Side-chain choices for a nanobody against an aspartate carbamoyltransferase regulatory chain

How can a binder cover exposed nonpolar side chains without stranding the charged groups beside them? This site on the aspartate carbamoyltransferase regulatory chain of Salmonella agona mixes valines and leucines with aspartates and lysines, largely on strands. All structures and binding outcomes here are computed, not measured.

Target: MTHDNKLQVEAIKCGTVIDHIPAQVGFKLLSLFKLTETDQRITIGLNLPSGEMGRKDLIKIENTFLTEEQVNQLALYAPQATVNRIDNYDVVGKSRPSLPERINNVLVCPNSNCISHAEPVSSSFAVKKRANDIALKCKYCEKEFSHYVVLAN

Starting nanobody: EVQLVESGGGVVQPGGSLRLSCAASGFTFSVLTMSWVRQAPGKGPEWVSSINGYDGSTYYADSVKGRFTISRDNSKNTLYLQMNSLRPEDTALYYCARESLYDFSLSYKSSQGTLVTVSS

Co-folded model of the target and the binder:
Amino acid sequence: MTHDNKLQVEAIKCGTVIDHIPAQVGFKLLSLFKLTETDQRITIGLNLPSGEMGRKDLIKIENTFLTEEQVNQLALYAPQATVNRIDNYDVVGKSRPSLPERINNVLVCPNSNCISHAEPVSSSFAVKKRANDIALKCKYCEKEFSHYVVLAN
Amino acid sequence: EVQLVESGGGVVQPGGSLRLSCAASGFTFSVLTMSWVRQAPGKGPEWVSSINGYDGSTYYADSVKGRFTISRDNSKNTLYLQMNSLRPEDTALYYCARESLYDFSLSYKSSQGTLVTVSS
């Protein structure tokens, strides 16, 4: 934790702040979850000091609030993240991602022979937590992968 | 205007107890992670304890674990630190801290702290 209160990124009046993103993960979240498909201002802080993590990324999305599904999809990349709802320069809600039972529309099947690559279908993976990783089972080819394999794509 | 006002400090003998309070206003208290930070004379700030706003989980520095208890009362917008089995090395100015809106680090610049002195 830092105690010097240096201003690393500007505060937002209204919207969402995703904090406690592992360093170097922030750009992946913007891309994979299509967070930039908006004409609202987005601010990203990279490699910021963090007392809990050493270093973190942080994303601010003005005038935009995430659905519960969007928040929970973050658990694959940023299980320690906190999602803050901002209104009138005040944090009015805070939540942590919970790993969902299924993730749709954000992941790509690593099986090159899967029909999901050639067909106009939305991706879908069943999610199961294991001791050392997360298992992701593709809806279409029914093959199961470690989340490390899927996210490396 | 954000305000954090600490109270409950004083002079106690080793082995004694104190309960610190922090009255908060100007923000939605119940959702923020709140913390206690202390600064001994001539030293930098030291994190003591935190309590999360979203699930009420508590965390402690190893130096105080088992002796200090953080709690909050959201109906009174008040943060507490129960300090038992006090030691001379607990002597410090104690600050109540909240998450900053800028980078979500700890912020206590709006507080003056409360002094705890542990001596014979």

Numbering runs sequentially along each chain, without an antibody scheme. Residues belong to the binder unless marked as the target's. The baseline is the best design so far.

1. Problem: True or false: V31L+Y102S strengthens predicted binding. Solution: True, and both edits enter the baseline. L31 keeps valine's contacts with target V91 and V92, reaches target G93 and K94, and forms a backbone hydrogen bond to that lysine. S102 gives up tyrosine's packing against target L7, E10 and A11 but retains the backbone bond to target K60. Leucine's reach may explain the gain, though neither edit is isolated.

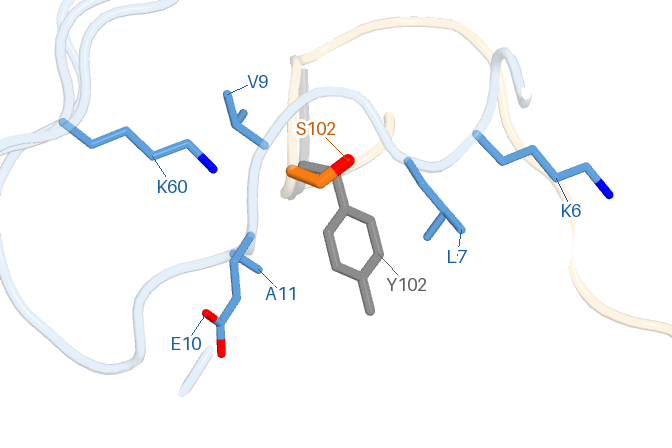
Y102S, with the old side chain gray, the new one orange, and target residues including L7, E10, A11 and K60 blue. Each close-up shows one of several predicted models, with close polar atoms joined by dashes; the text counts only contacts that most of the models share.

2. Problem: If the binder carried L31A+Y54W, would predicted binding get stronger? Solution: No, it would weaken greatly. No reliable bound arrangement emerges. Alanine probably cannot replace leucine along target V91 to K94, and tryptophan may fit poorly where Y54 lies against target K94, S95 and R96.

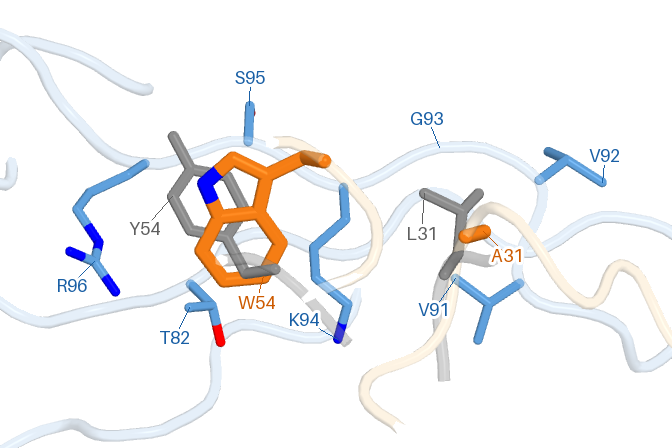
L31A+Y54W beside target T82 and V91 through R96.

3. Problem: Determine whether L101F+D103G retains, exceeds or falls short of the baseline's binding. Solution: It is predicted to fall short. The binder shifts, and position 101 leaves target Y89 for target V17, D19, L58, N84 and V91, with a backbone bond to target K60. S102 loses its bond to that lysine, F104 loses target V17 and D19, and G103 lacks aspartate's backbone bond to target K56. The new ring seems to displace existing contacts.

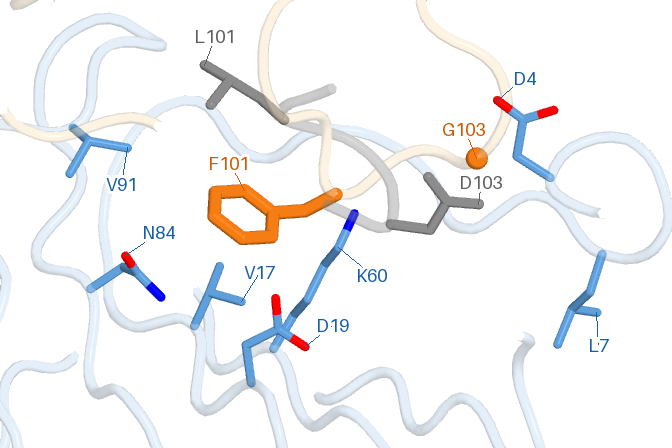
L101F+D103G with target V17, D19, K60, N84 and V91.

4. Problem: Would dropping L101Y+D103L from the panel mean missing a better binder? Solution: No, predicted binding declines sharply. The edits replace residues that meet target Y89 and K56, enlarging one and stripping the other's charge. The resulting complex is too uncertain to show which matters.

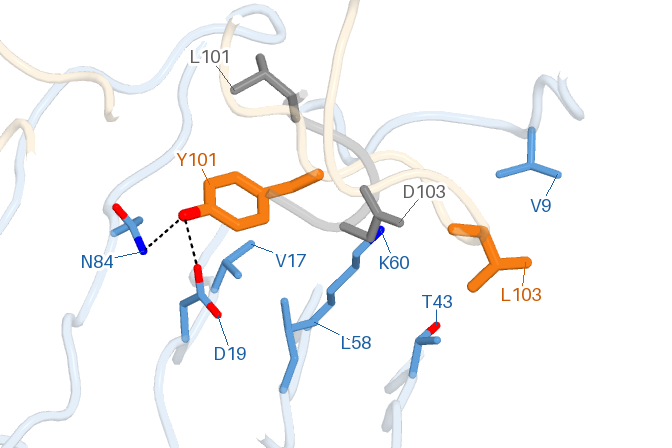
L101Y+D103L with target V17, D19, L58 and K60.

5. Problem: True or false: L31I+D103G improves binding. Solution: False; modelled binding is far weaker, with no dependable placement. Isoleucine branches nearer the backbone than leucine and may sit differently against target V91 and V92, while glycine may loosen the loop that bonds to target K56.

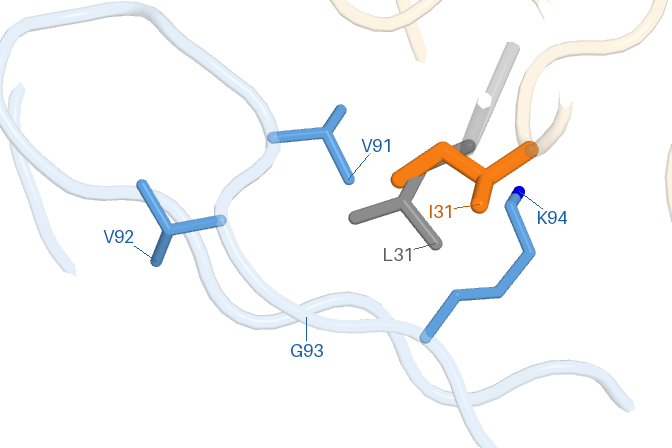
L31I beside target V91, V92, G93 and K94.

6. Problem: Would the binder hold more tightly with L31E+Y59F? Solution: No, it is expected to bind much more weakly, and its position becomes uncertain. Y59 only grazes target E52, so losing its hydroxyl seems a less likely cause than putting a carboxylate against target V91 and V92.

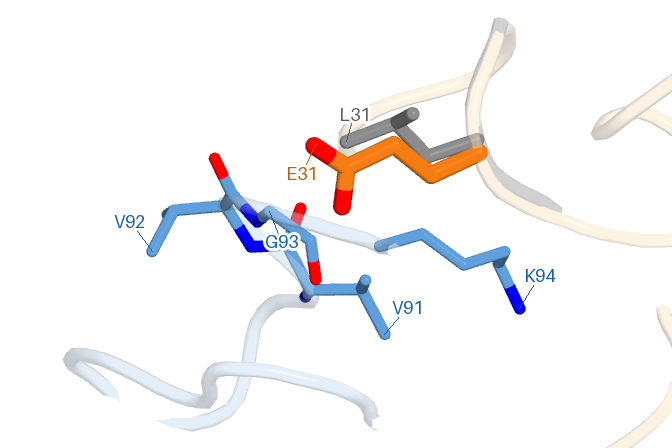
L31E, overlaid on the baseline pose, near target V91 through K94.

7. Problem: Does Y54W+E99N match, exceed or fall short of the baseline? Solution: It falls far short in predicted binding, without a trustworthy pose. Asparagine removes an acid near target D19, but also the charge behind E99's salt bridge to target K94. Tryptophan again replaces the tyrosine beside target K94, S95 and R96, so either edit could be responsible.

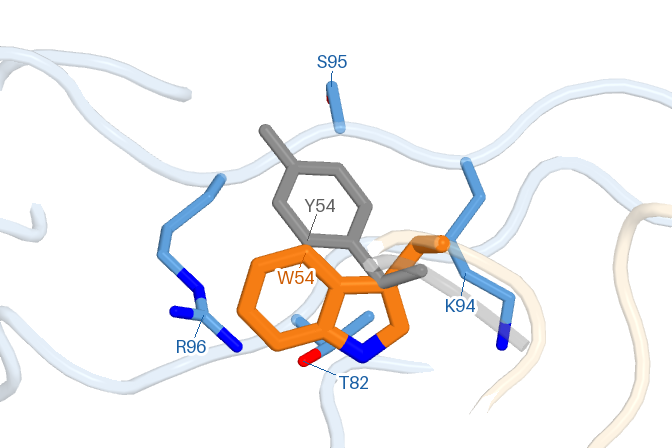
Y54W, overlaid on the baseline pose, near target K94, S95 and R96.

8. Problem: Suppose L32I+D55L is left out. Is a better binder missed? Solution: No, computed binding is about the same, and the baseline stands. I32 rests against target V91 as leucine does, and position 55 only brushes target R96 whether acidic or nonpolar.

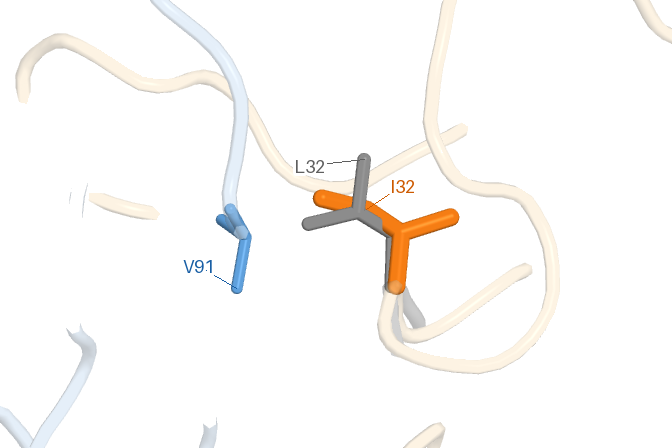
L32I beside target V91.

9. Problem: True or false: T28Y+S102I strengthens binding. Solution: False; predicted binding drops steeply, leaving no credible pose. In the baseline, T28 hydrogen-bonds to target D90 and the backbone of target V91, a close arrangement that tyrosine probably cannot copy. Branched isoleucine might also disturb the backbone bond from position 102 to target K60.

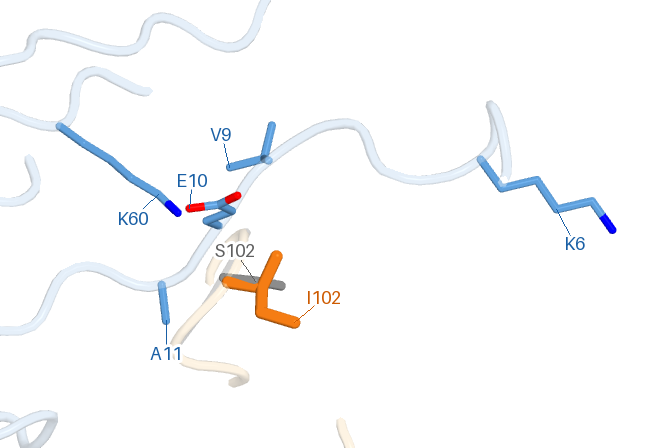
S102I with target V9, E10, A11 and K60.

10. Problem: If the binder carried Y54Q+E99K, would binding increase? Solution: No, it is predicted to weaken greatly. Glutamine removes the ring lying along target K94, S95 and R96. K99 could complement target D19, but would trade a salt bridge for likely repulsion from target K94. Without a reliable complex, this remains inference.

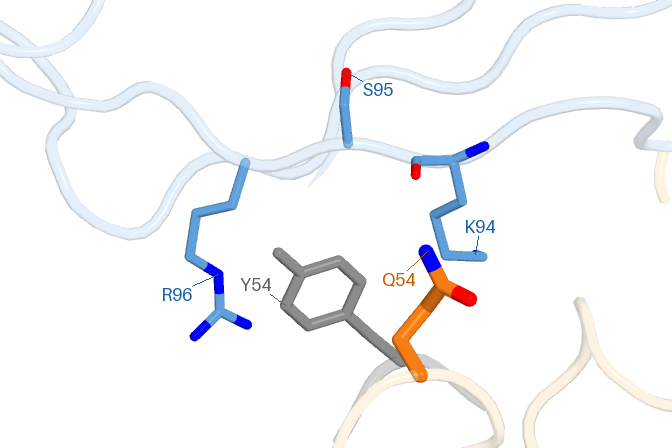
Y54Q, overlaid on the baseline pose, near target K94, S95 and R96.

11. Problem: Determine how F27R+D103T compares with the baseline. Solution: Its modelled binding falls far short, and the binder cannot be placed with confidence. F27 scarcely meets target D90, so arginine may instead upset the binder's own loop packing. Threonine may alter the backbone that bonds to target K56.

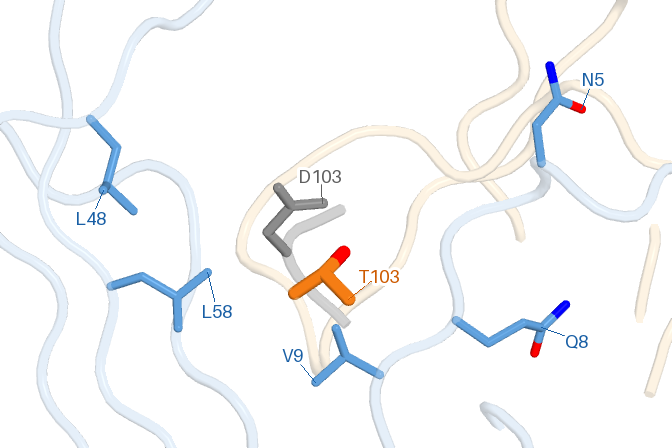
D103T with target V9, L48 and L58.

12. Problem: Would discarding L32F+N52S mean missing a better binder? Solution: Yes, predicted binding is far stronger, and both edits join the baseline. F32 sits on target V91, as leucine does, while S52 gives up asparagine's hydrogen bond to target E52. L31 also loses target G93, and F104 loses target V91. A flat ring may cover the valine better, but the contacts do not explain so large a gain or separate the edits.

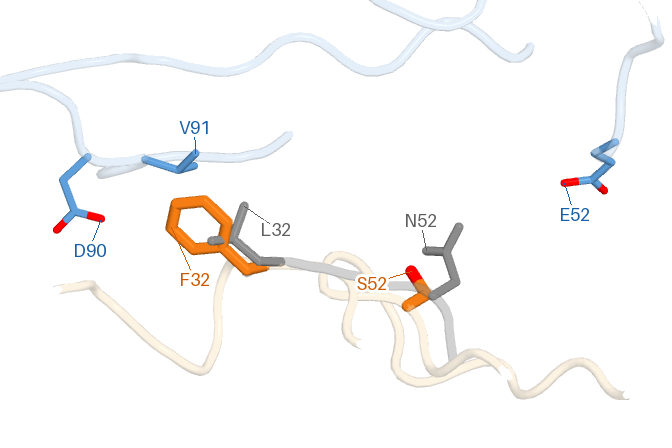
L32F+N52S with target E52, D90 and V91.

13. Problem: True or false: F32W+D103M improves binding. Solution: False; computed binding weakens. W32 keeps target V91 and adds packing and a hydrogen bond to target D90. M103 trades the bond to target K56 for packing against target T43, I44, G45 and L48. The binder shifts: D55 gains a salt bridge to target R96, L101 moves from target Y89 to target V17 and D19, S102 loses target K60, and F104 loses target V17. The losses apparently outweigh the additions.

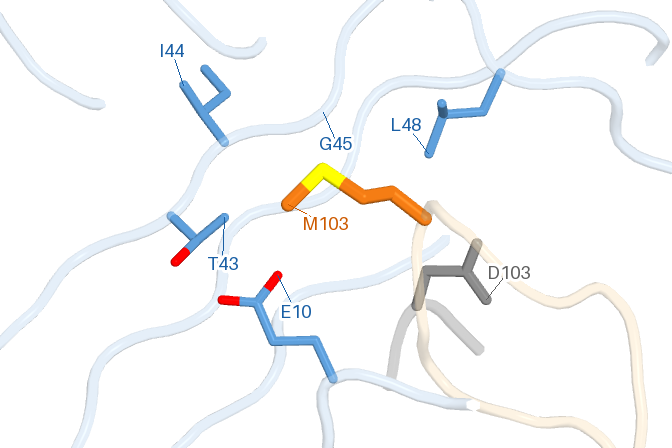
D103M, with the old binder overlaid on the new pose, near target T43, I44, G45 and L48.

14. Problem: Would F32Y+D103G make binding stronger? Solution: No, predicted binding becomes much weaker. Y32 stays against target V91 and adds hydrogen bonds to its backbone and to target D90, while G103 loses the bond to target K56. In the shifted pose, L101 exchanges target Y89 for target N84, and F104 leaves target V17 and D19. As in trial 3, glycine may let the loop rearrange unfavorably.

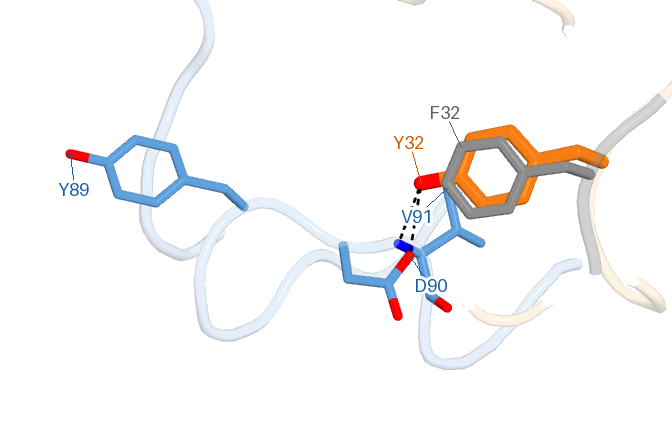
F32Y beside target Y89, D90 and V91.

15. Problem: Does L31I+S102Y retain, exceed or fall short of the baseline's binding? Solution: It is predicted to fall far short, with no convincing pose. Both replaced residues make backbone bonds, L31 to target K94 and S102 to target K60. The starting design accommodates Y102, which casts suspicion on isoleucine or on the combination.

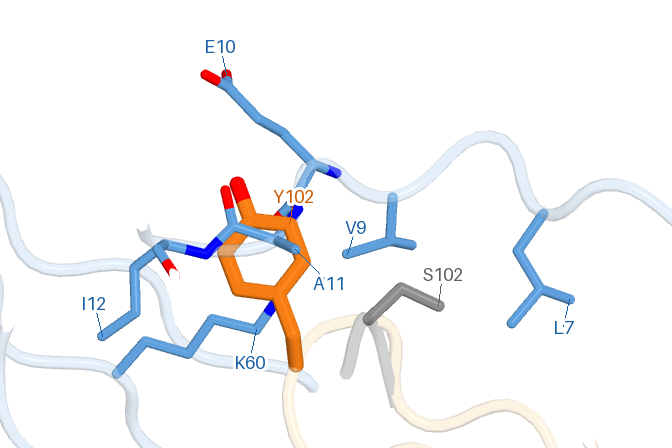
S102Y, overlaid on the baseline pose, near target L7, E10, A11 and K60.

16. Problem: If F32M+G53S is dropped, is a better binder lost? Solution: No, modelled binding declines. M32 still meets target V91, and position 53 still only skims target K94. L31 regains target G93 and F104 regains target V91, but Y54 loses target K94. Flexible methionine may substitute poorly for the ring, or serine may nudge neighboring Y54.

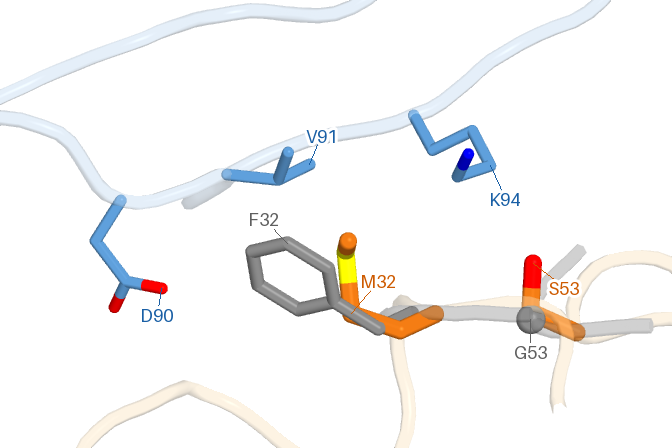
F32M+G53S with target D90, V91 and K94.

The best design overall comes from trial 12. It carries V31L+L32F+N52S+Y102S, has a confidently modelled interface, and is predicted to bind far better than the start.

Final nanobody: EVQLVESGGGVVQPGGSLRLSCAASGFTFSLFTMSWVRQAPGKGPEWVSSISGYDGSTYYADSVKGRFTISRDNSKNTLYLQMNSLRPEDTALYYCARESLSDFSLSYKSSQGTLVTVSS

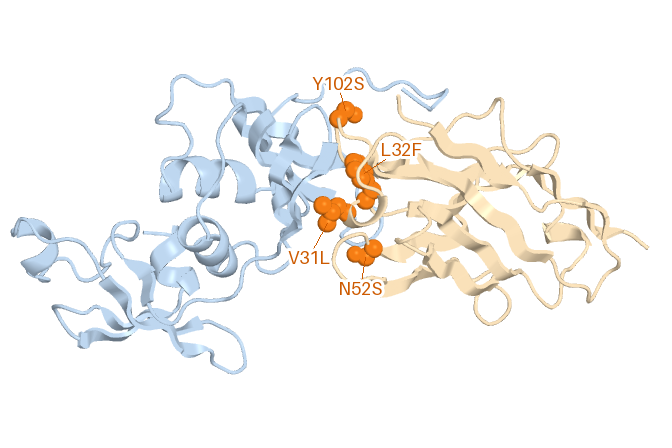
The final complex, with the target pale blue, the binder pale orange and side chains that differ from the start as orange spheres.

The predictions favor nonpolar cover for target V91 and V92, with leucine at 31 and phenylalanine at 32, accompanied by small serines at 52 and 102. Nearby, they favor T28's hydrogen bonds to target D90, the Y54 ring along target K94 to R96, and an acid at 99 paired with target K94. In the long binding loop, hydrophobic L101 meets target Y89, F104 covers target V17, D19 and N84, and S102 and D103 make backbone bonds to target K60 and K56.

Because the edits come in pairs, individual preferences remain inferences. The predictions disfavor variants with alanine, isoleucine or glutamate at 31, bulk at 28, a ring at 101, or replacements for F32, Y54, E99 or D103. They also caution against adding contacts at the cost of pulling F104 away from target V17.